The binder covers a patch of strands and loops on a DUF995 domain-containing protein, where nonpolar side chains lie among acidic ones and a short turn offers its backbone for hydrogen bonding. The binder itself is an antibody Fv, made of a heavy chain (HC) and a light chain (LC). All structures and binding outcomes here come from computation, not measurement.

Target sequence: MFRFAMMAVLMPAMAGAVDWQWADGPAISAALRDQSLIYDNATQSFFASGRTVYDAGEASWGYWAVRGDQYCSQWPPSDGWDCYDVMVKPGKIRFIGVDGSMTDGMVIE

Starting design: VH: QVQLVQSGAEVKKPGASVKVSCKAFGYTFTDYSIHWVRQAPGQGLEWVGWIMAFVGATRYAQKFQGRVTMTRDTSISTAYMELSRLRSDDTAVYYCARLPDDPDISALLYWGQGTMVTVSS VL: DIQMTQSPSSVSASVGDRVTIACQASQSVSDKLNWYQQRPGKAPQLLIYKVSSLQSGVPSRFSGSGSGTDFTLTINSLQPEDFATYYCQQMYDFPVTFGGGTKLEIK

The two are predicted to dock like this:
Amino acid sequence: MFRFAMMAVLMPAMAGAVDWQWADGPAISAALRDQSLIYDNATQSFFASGRTVYDAGEASWGYWAVRGDQYCSQWPPSDGWDCYDVMVKPGKIRFIGVDGSMTDGMVIE
Amino acid sequence: QVQLVQSGAEVKKPGASVKVSCKAFGYTFTDYSIHWVRQAPGQGLEWVGWIMAFVGATRYAQKFQGRVTMTRDTSISTAYMELSRLRSDDTAVYYCARLPDDPDISALLYWGQGTMVTVSS
Amino acid sequence: DIQMTQSPSSVSASVGDRVTIACQASQSVSDKLNWYQQRPGKAPQLLIYKVSSLQSGVPSRFSGSGSGTDFTLTINSLQPEDFATYYCQQMYDFPVTFGGGTKLEIK
Repeated sequence: MFRFAMMAVLMPAMAGAVDWQWADGPAISAALRDQSLIYDNATQSFFASGRTVYDAGEASWGYWAVRGDQYCSQWPPSDGWDCYDVMVKPGKIRFIGVDGSMTDGMVIE
Repeated sequence: QVQLVQSGAEVKKPGASVKVSCKAFGYTFTDYSIHWVRQAPGQGLEWVGWIMAFVGATRYAQKFQGRVTMTRDTSISTAYMELSRLRSDDTAVYYCARLPDDPDISALLYWGQGTMVTVSS
Repeated sequence: DIQMTQSPSSVSASVGDRVTIACQASQSVSDKLNWYQQRPGKAPQLLIYKVSSLQSGVPSRFSGSGSGTDFTLTINSLQPEDFATYYCQQMYDFPVTFGGGTKLEIK
């Protein structure tokens, strides 16, 4: 007769297409510091120390910094810094190279 | 096959504007930025800027800031470059170009055939 | 802006010669250095990317070398079809800039 009629509380899906927004220096710092991103075939972690690790099966260690309104990284043995404009939306970060290339990462929290 | 096809030659008077088109074939237009590079007769190559086809964001060399506008129409896979307040030293061939498929290669691989813009009084 | 300075601005050479073209950046461009060939009346064609990597279809007589600020394009055993203008280009920092070009004339 009465069987458990307890309805599971439906977790509301966060609907909403928030478009990509440009990130300034403080926003880039806040989005990356002590965070990890997933790319198609890799992960990357950003440490408050200014170290970063990119793992695509083998770990590669580098450095990151915010310079003005850009994210910059350096990957030894290369001594050059590659700098990117950044766009963000909930759970996603987009890096835009000098050449206009786009690389998207998904935030792992 | 990736191909970029540009609009035909233009002759303009000083003070006018010109709009050059670059139609993309053989790839998903919104996946890549389009670069614009010009070359005055007998001179070297000069980068004008790029447009991200997906969102329409642009970057221009400072020399052209305030006179150049880059746009695109994603429904017809076409990028545009408009240059206003033309001067005789804007006489050049204008090229559109695209990066390779490999994201690790930062170079201009695919080029349009060029559009001659002549500015004369 | 990163200024790219090519030398020489022109060179005359014979078929079979070795030709060297220099490109100097006003500051480090890391490995974001490319070389283009442009034949008269044609669009530029990518020859070399990342300093020393040959684009597909480019003959092995072309080679690139250098690092940081000083770069070299070398053509070994020059052929008649190599008469063209050559440009270096950095893609490391905004704005993208090209060298002034080197016109290679075959004797």

Numbering runs sequentially along each chain rather than following an antibody scheme. Binder residues always carry HC or LC, and all others belong to the target.

In the starting model, much of the antibody gathers around the target's turn at V98, D99 and G100. HC W50, HC H35 and HC S33 hydrogen-bond to its backbone, HC S106 hydrogen-bonds to D99, and HC L99 and LC M91 rest against that same aspartate. Farther out, HC R59 forms a salt bridge with D85, and LC K32 forms one with D82.

## Round 1: HC M52->L

What happens when the flexible methionine in CDR-H2 becomes a branched leucine?

Result: Predicted affinity rises, and this variant becomes the running best. The methionine lay against the target's I96 and M102, while the leucine sits against I96 and G100. Both side chains suit a nonpolar surface, and the exchange of neighbors does not by itself explain the gain.

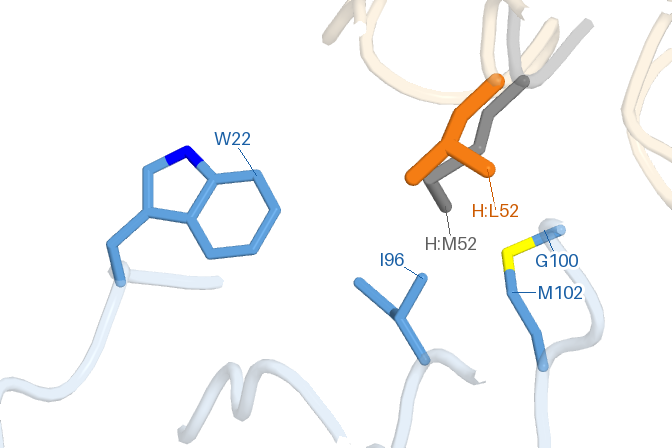
HC M52->L, with the old side chain in gray, the new one in orange, and target residues W22, I96, G100 and M102 in blue. Each close-up shows one of several predicted models, with close polar atoms joined by dashes; only those that persist from model to model count as bonds in the text.

## Round 2: HC D31->I

How does the design respond to a nonpolar isoleucine in place of an aspartate in CDR-H1?

Result: Computed binding is about the same, and the mutation is not kept. Either side chain only grazes the target's M102, so this position probably lies too far toward the rim for its chemistry to matter much.

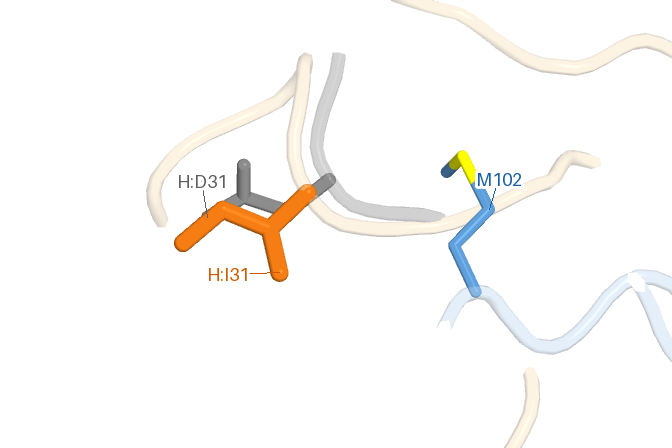
HC D31->I beside target residue M102.

## Round 3: HC S33->Y

What does a tyrosine do where CDR-H1 has a small serine?

Result: The mutation is strongly disfavored by the calculation, and the serine stays. In the running best it fits against the target's G100. The tyrosine variant cannot be placed reliably on the target, so its contacts are unknown. A likely reason is that the chains approach too closely at this glycine to admit an aromatic ring.

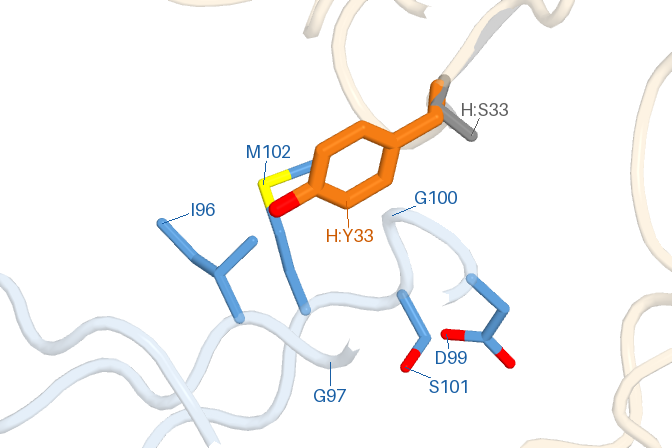
HC S33->Y laid onto the earlier design's pose, with target residues I96, G97, D99, G100, S101 and M102.

## Round 4: HC W50->T

What follows from exchanging the tryptophan of CDR-H2 for threonine?

Result: Predicted affinity falls sharply, so the tryptophan is retained. It covers the target's I96, D99 and G100 and hydrogen-bonds to the backbone of V98. With threonine, the model yields no trustworthy arrangement of the complex. Such a short side chain presumably cannot span the same surface or reach that backbone.

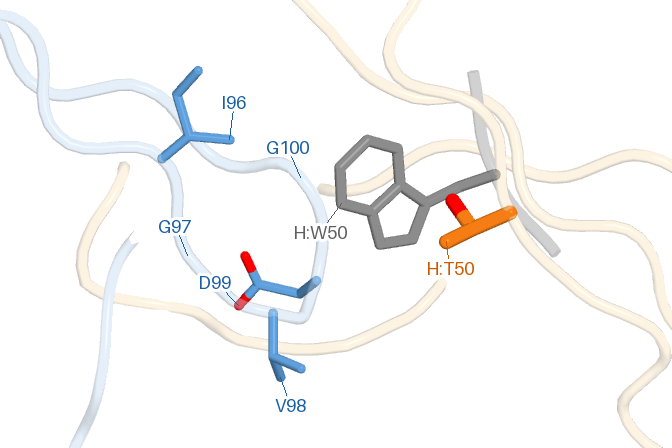
HC W50->T with the target stretch from I96 to G100.

## Round 5: HC F54->D

How does an aspartate compare with the phenylalanine in CDR-H2?

Result: The variant is far superior by the score and takes over as the running best. The phenylalanine leaned on the target's W20, whereas the aspartate forms a salt bridge with R94. Meanwhile HC V55 comes into contact with W20, and LC Y92 loses its packing against W81. The new charge pair plausibly drives the gain, with the neighboring valine taking over some of the ring's nonpolar role.

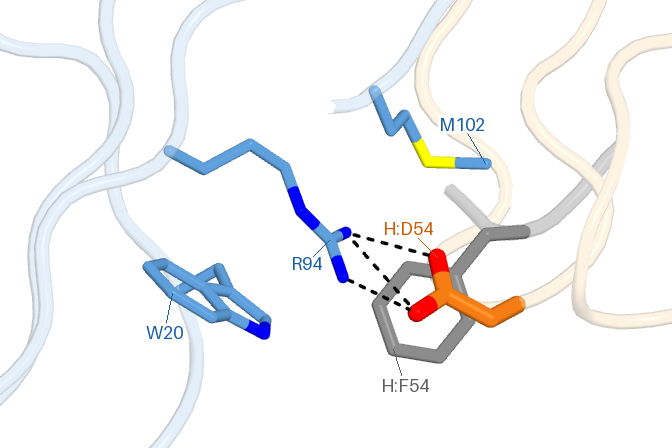
HC F54->D among target residues W20, R94 and M102.

## Round 6: LC Y92->D

What is the effect of an aspartate in place of the tyrosine in CDR-L3?

Result: Predicted affinity holds roughly steady, and the running best stands. The tyrosine's hydrogen bond to the backbone of the target's W81 disappears, and the aspartate lands near D82, another negative charge. Both changes would ordinarily look costly, so the contacts do not account for this tolerance.

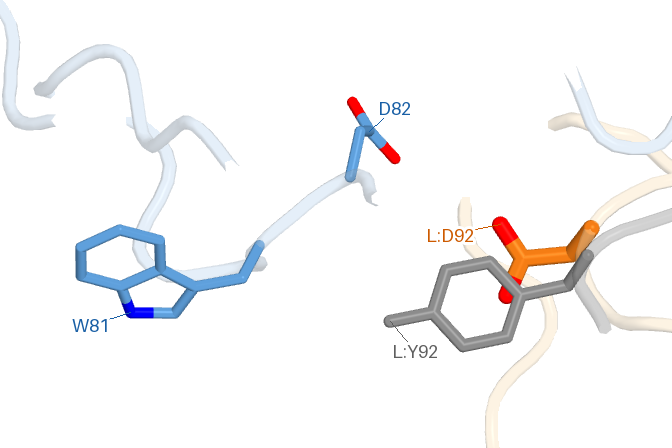
LC Y92->D next to target residues W81 and D82.

## Round 7: HC S33->A

What changes when the CDR-H1 serine loses its hydroxyl and becomes alanine?

Result: The calculation has no real preference, so the serine remains. Alanine gives up the hydrogen bond to the backbone of the target's G100 but still nestles against that residue. Taken with the tyrosine in round 3, this suggests that small size matters more here than the hydrogen bond.

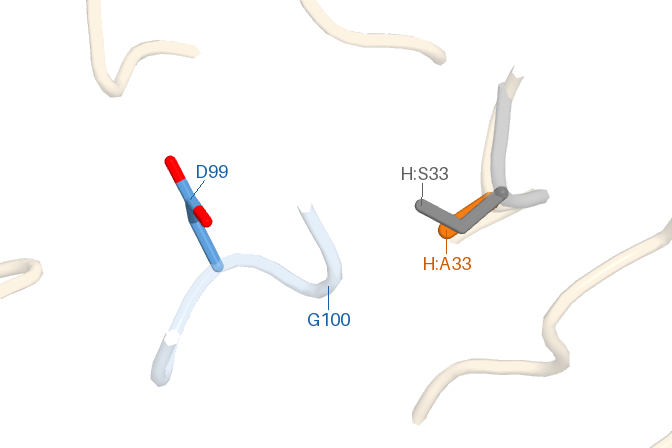
HC S33->A with target residues D99 and G100.

## Round 8: HC L52->D

How does the design fare with a second aspartate in CDR-H2, this one replacing the leucine?

Result: Computed binding goes down, and the leucine is kept. In the running best it touches the target's I96, G100 and M102. The aspartate retains M102 and forms a salt bridge with R94, but lets go of I96 and G100. Since HC D54 already provides a partner for R94, another charge pair may not repay the lost packing and the cost of drawing a carboxylate out of water.

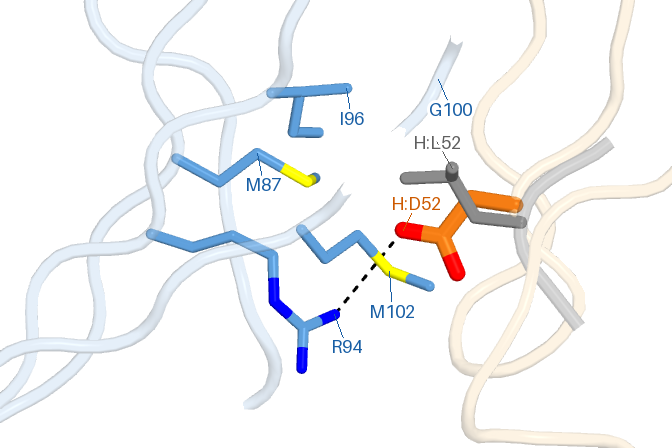
HC L52->D among target residues M87, R94, I96, G100 and M102.

## Round 9: HC A57->V

What comes of enlarging this CDR-H2 alanine to valine?

Result: The two designs are about level by the score, and the alanine stays. It contacts the target's W22, while valine reaches both W22 and M87. However, HC V55 loses its own contact with M87, so the packing appears to be redistributed with little net gain.

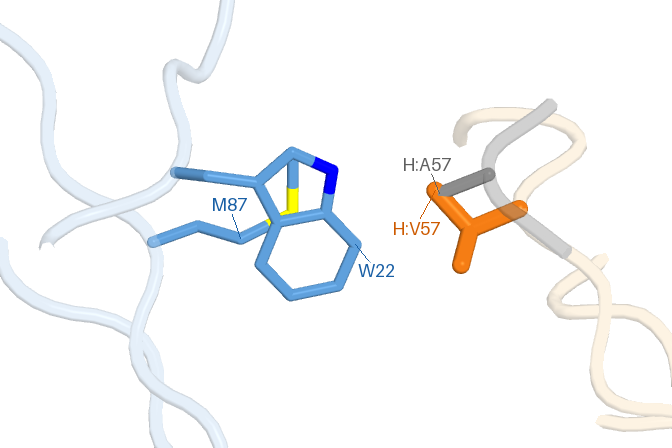
HC A57->V beside target residues W22 and M87.

## Round 10: HC S106->D

What happens when the serine in CDR-H3 becomes an aspartate?

Result: This variant is expected to be a much weaker binder and is set aside. The serine hydrogen-bonds to the target's D99 and rests against it. The aspartate still presses on D99, but the hydrogen bond gives way to two neighboring negative charges, and the antibody shifts on the target. Repulsion at the heart of the interface is the likely cause.

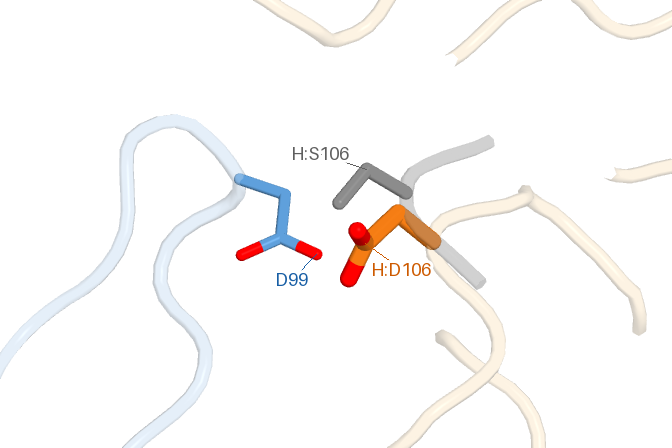
HC S106->D with target residue D99.

## Round 11: LC Y92->T

How does threonine, small and uncharged, compare with the CDR-L3 tyrosine?

Result: Computed binding hardly moves, and the tyrosine is retained. Threonine lacks the hydrogen bond to the backbone of the target's W81 and only brushes V98. As in round 6, that bond seems to contribute little.

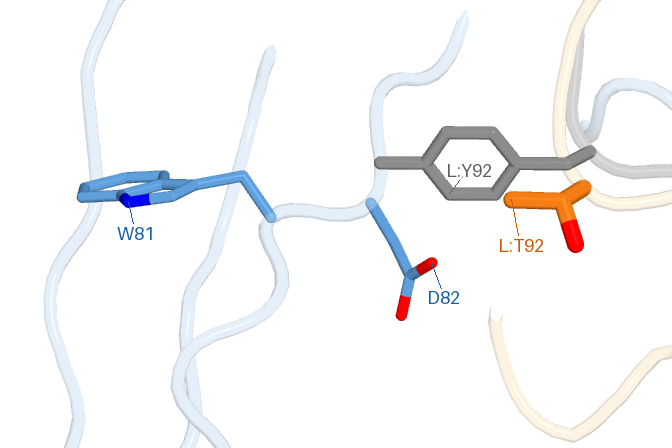
LC Y92->T near target residues W81 and D82.

## Round 12: HC L52->M

What does restoring the original CDR-H2 methionine do, now that HC D54 is present?

Result: Predicted affinity is essentially unchanged, so the leucine carries on. Both residues contact the target's I96 and M102, with methionine reaching M87 where leucine meets G100. Leucine's advantage in round 1 does not reappear, which suggests that it depended on the surrounding residues.

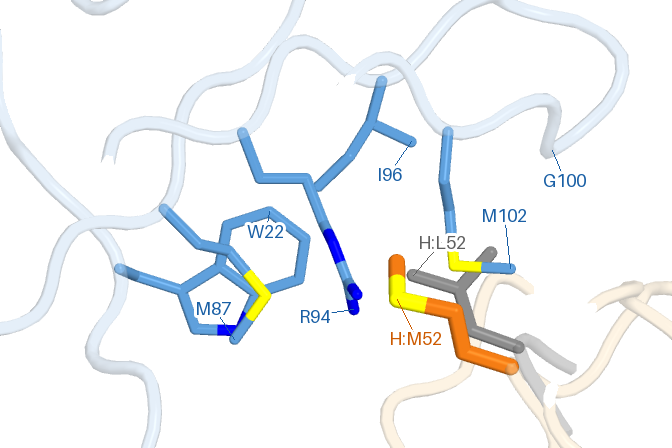
HC L52->M with target residues W22, M87, R94, I96, G100 and M102.

## Round 13: LC Y92->F

What if the CDR-L3 tyrosine keeps its ring but sheds its hydroxyl?

Result: Phenylalanine is neither favored nor disfavored by the calculation, and it is not adopted. The hydrogen bond to the target's W81 backbone is gone, leaving glancing contact with W81 and V98. Acidic, small polar and aromatic replacements have now fared alike, marking this position as permissive.

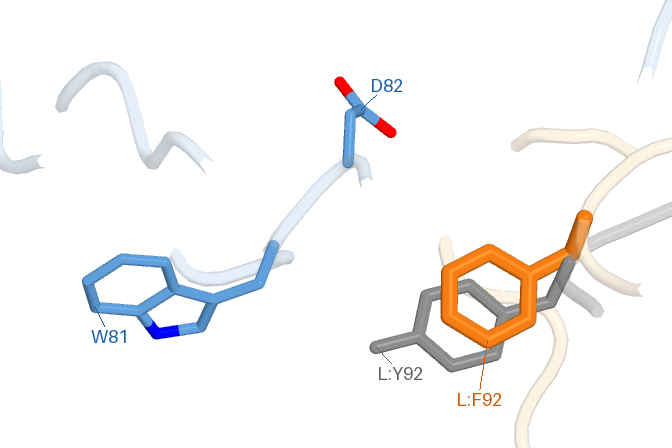
LC Y92->F alongside target residues W81 and D82.

## Round 14: HC T30->M

How does a longer methionine behave in place of this CDR-H1 threonine?

Result: By the score it is close to a tie, and the running best is unchanged. Despite its reach, methionine merely skims the target's M102, as threonine did. Like its neighbor HC D31, this residue seems to sit at the fringe of the interface.

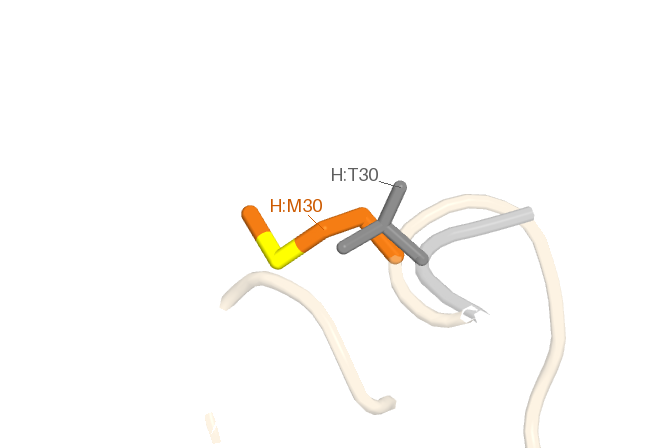
HC T30->M, with no target residue close enough to be drawn.

## Round 15: LC F94->Y

What does adding a hydroxyl to the phenylalanine in CDR-L3 do?

Result: Computed binding goes up, making this the new running best. The ring keeps its place against the target's V98, and the tyrosine adds hydrogen bonds to D85 and the backbone of G97. Elsewhere, HC A57 gains contact with M87. The benefit probably comes from reaching polar partners without sacrificing the existing packing.

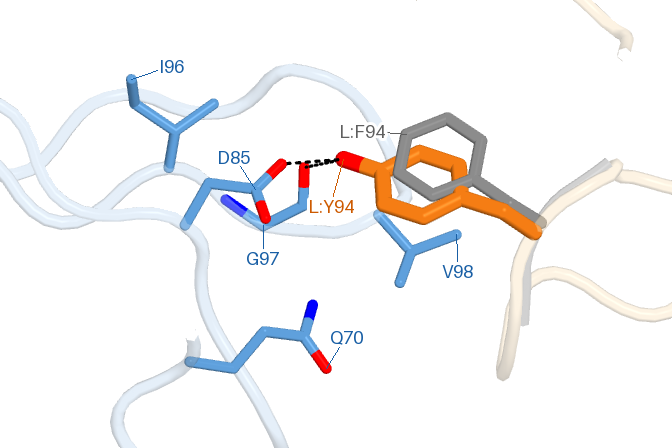
LC F94->Y among target residues Q70, D85, I96, G97 and V98.

## Round 16: HC S33->A

With LC Y94 in place, how does alanine compare with the CDR-H1 serine?

Result: Predicted affinity again stays about where it was, and the serine is kept. As in round 7, alanine preserves the contact with the target's G100 while dropping the backbone hydrogen bond. That bond therefore looks dispensable in both backgrounds.

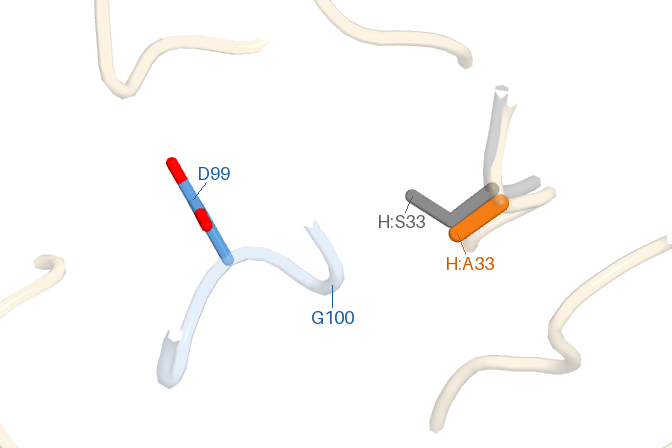
HC S33->A beside target residues D99 and G100.

## What the target wants

The best design overall comes from round 15 and carries HC M52->L, HC F54->D and LC F94->Y. It is far superior to the start by the score, and its interface is modelled with confidence.

Final design: VH: QVQLVQSGAEVKKPGASVKVSCKAFGYTFTDYSIHWVRQAPGQGLEWVGWILADVGATRYAQKFQGRVTMTRDTSISTAYMELSRLRSDDTAVYYCARLPDDPDISALLYWGQGTMVTVSS VL: DIQMTQSPSSVSASVGDRVTIACQASQSVSDKLNWYQQRPGKAPQLLIYKVSSLQSGVPSRFSGSGSGTDFTLTINSLQPEDFATYYCQQMYDYPVTFGGGTKLEIK

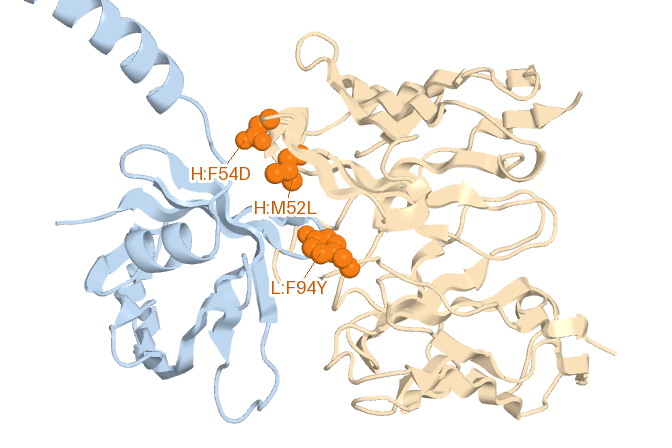
The whole final complex, with the target in pale blue, the binder in pale orange, and side chains that differ from the start as orange spheres.

The predictions favor a close fit around the target's turn from V98 to G100. That means the broad ring of HC W50, a small residue such as serine or alanine at HC position 33, and an uncharged hydrogen-bond donor, HC S106, facing D99. HC H35, HC L99 and LC M91 also surround D99, while HC R59 and LC K32 pair with D85 and D82. These five binder residues were never varied, so their importance rests on modelled contacts alone.

Around that core, the calculation favors an acid at HC position 54 to meet R94, and a tyrosine at LC position 94 that covers V98 while bonding to D85 and G97. HC position 52 does best with a nonpolar side chain over I96 and M102, with leucine and methionine comparable once HC D54 is present. HC V55 and HC A57 extend the nonpolar contact across W20, W22 and M87. The substitutions tried at HC positions 30, 31 and 57 and LC position 92 make little computed difference.

The predictions argue against a bulky ring at HC position 33, a short replacement for HC W50, and a negative charge either at HC position 106 beside D99 or at HC position 52, where even a new salt bridge comes with lower predicted affinity.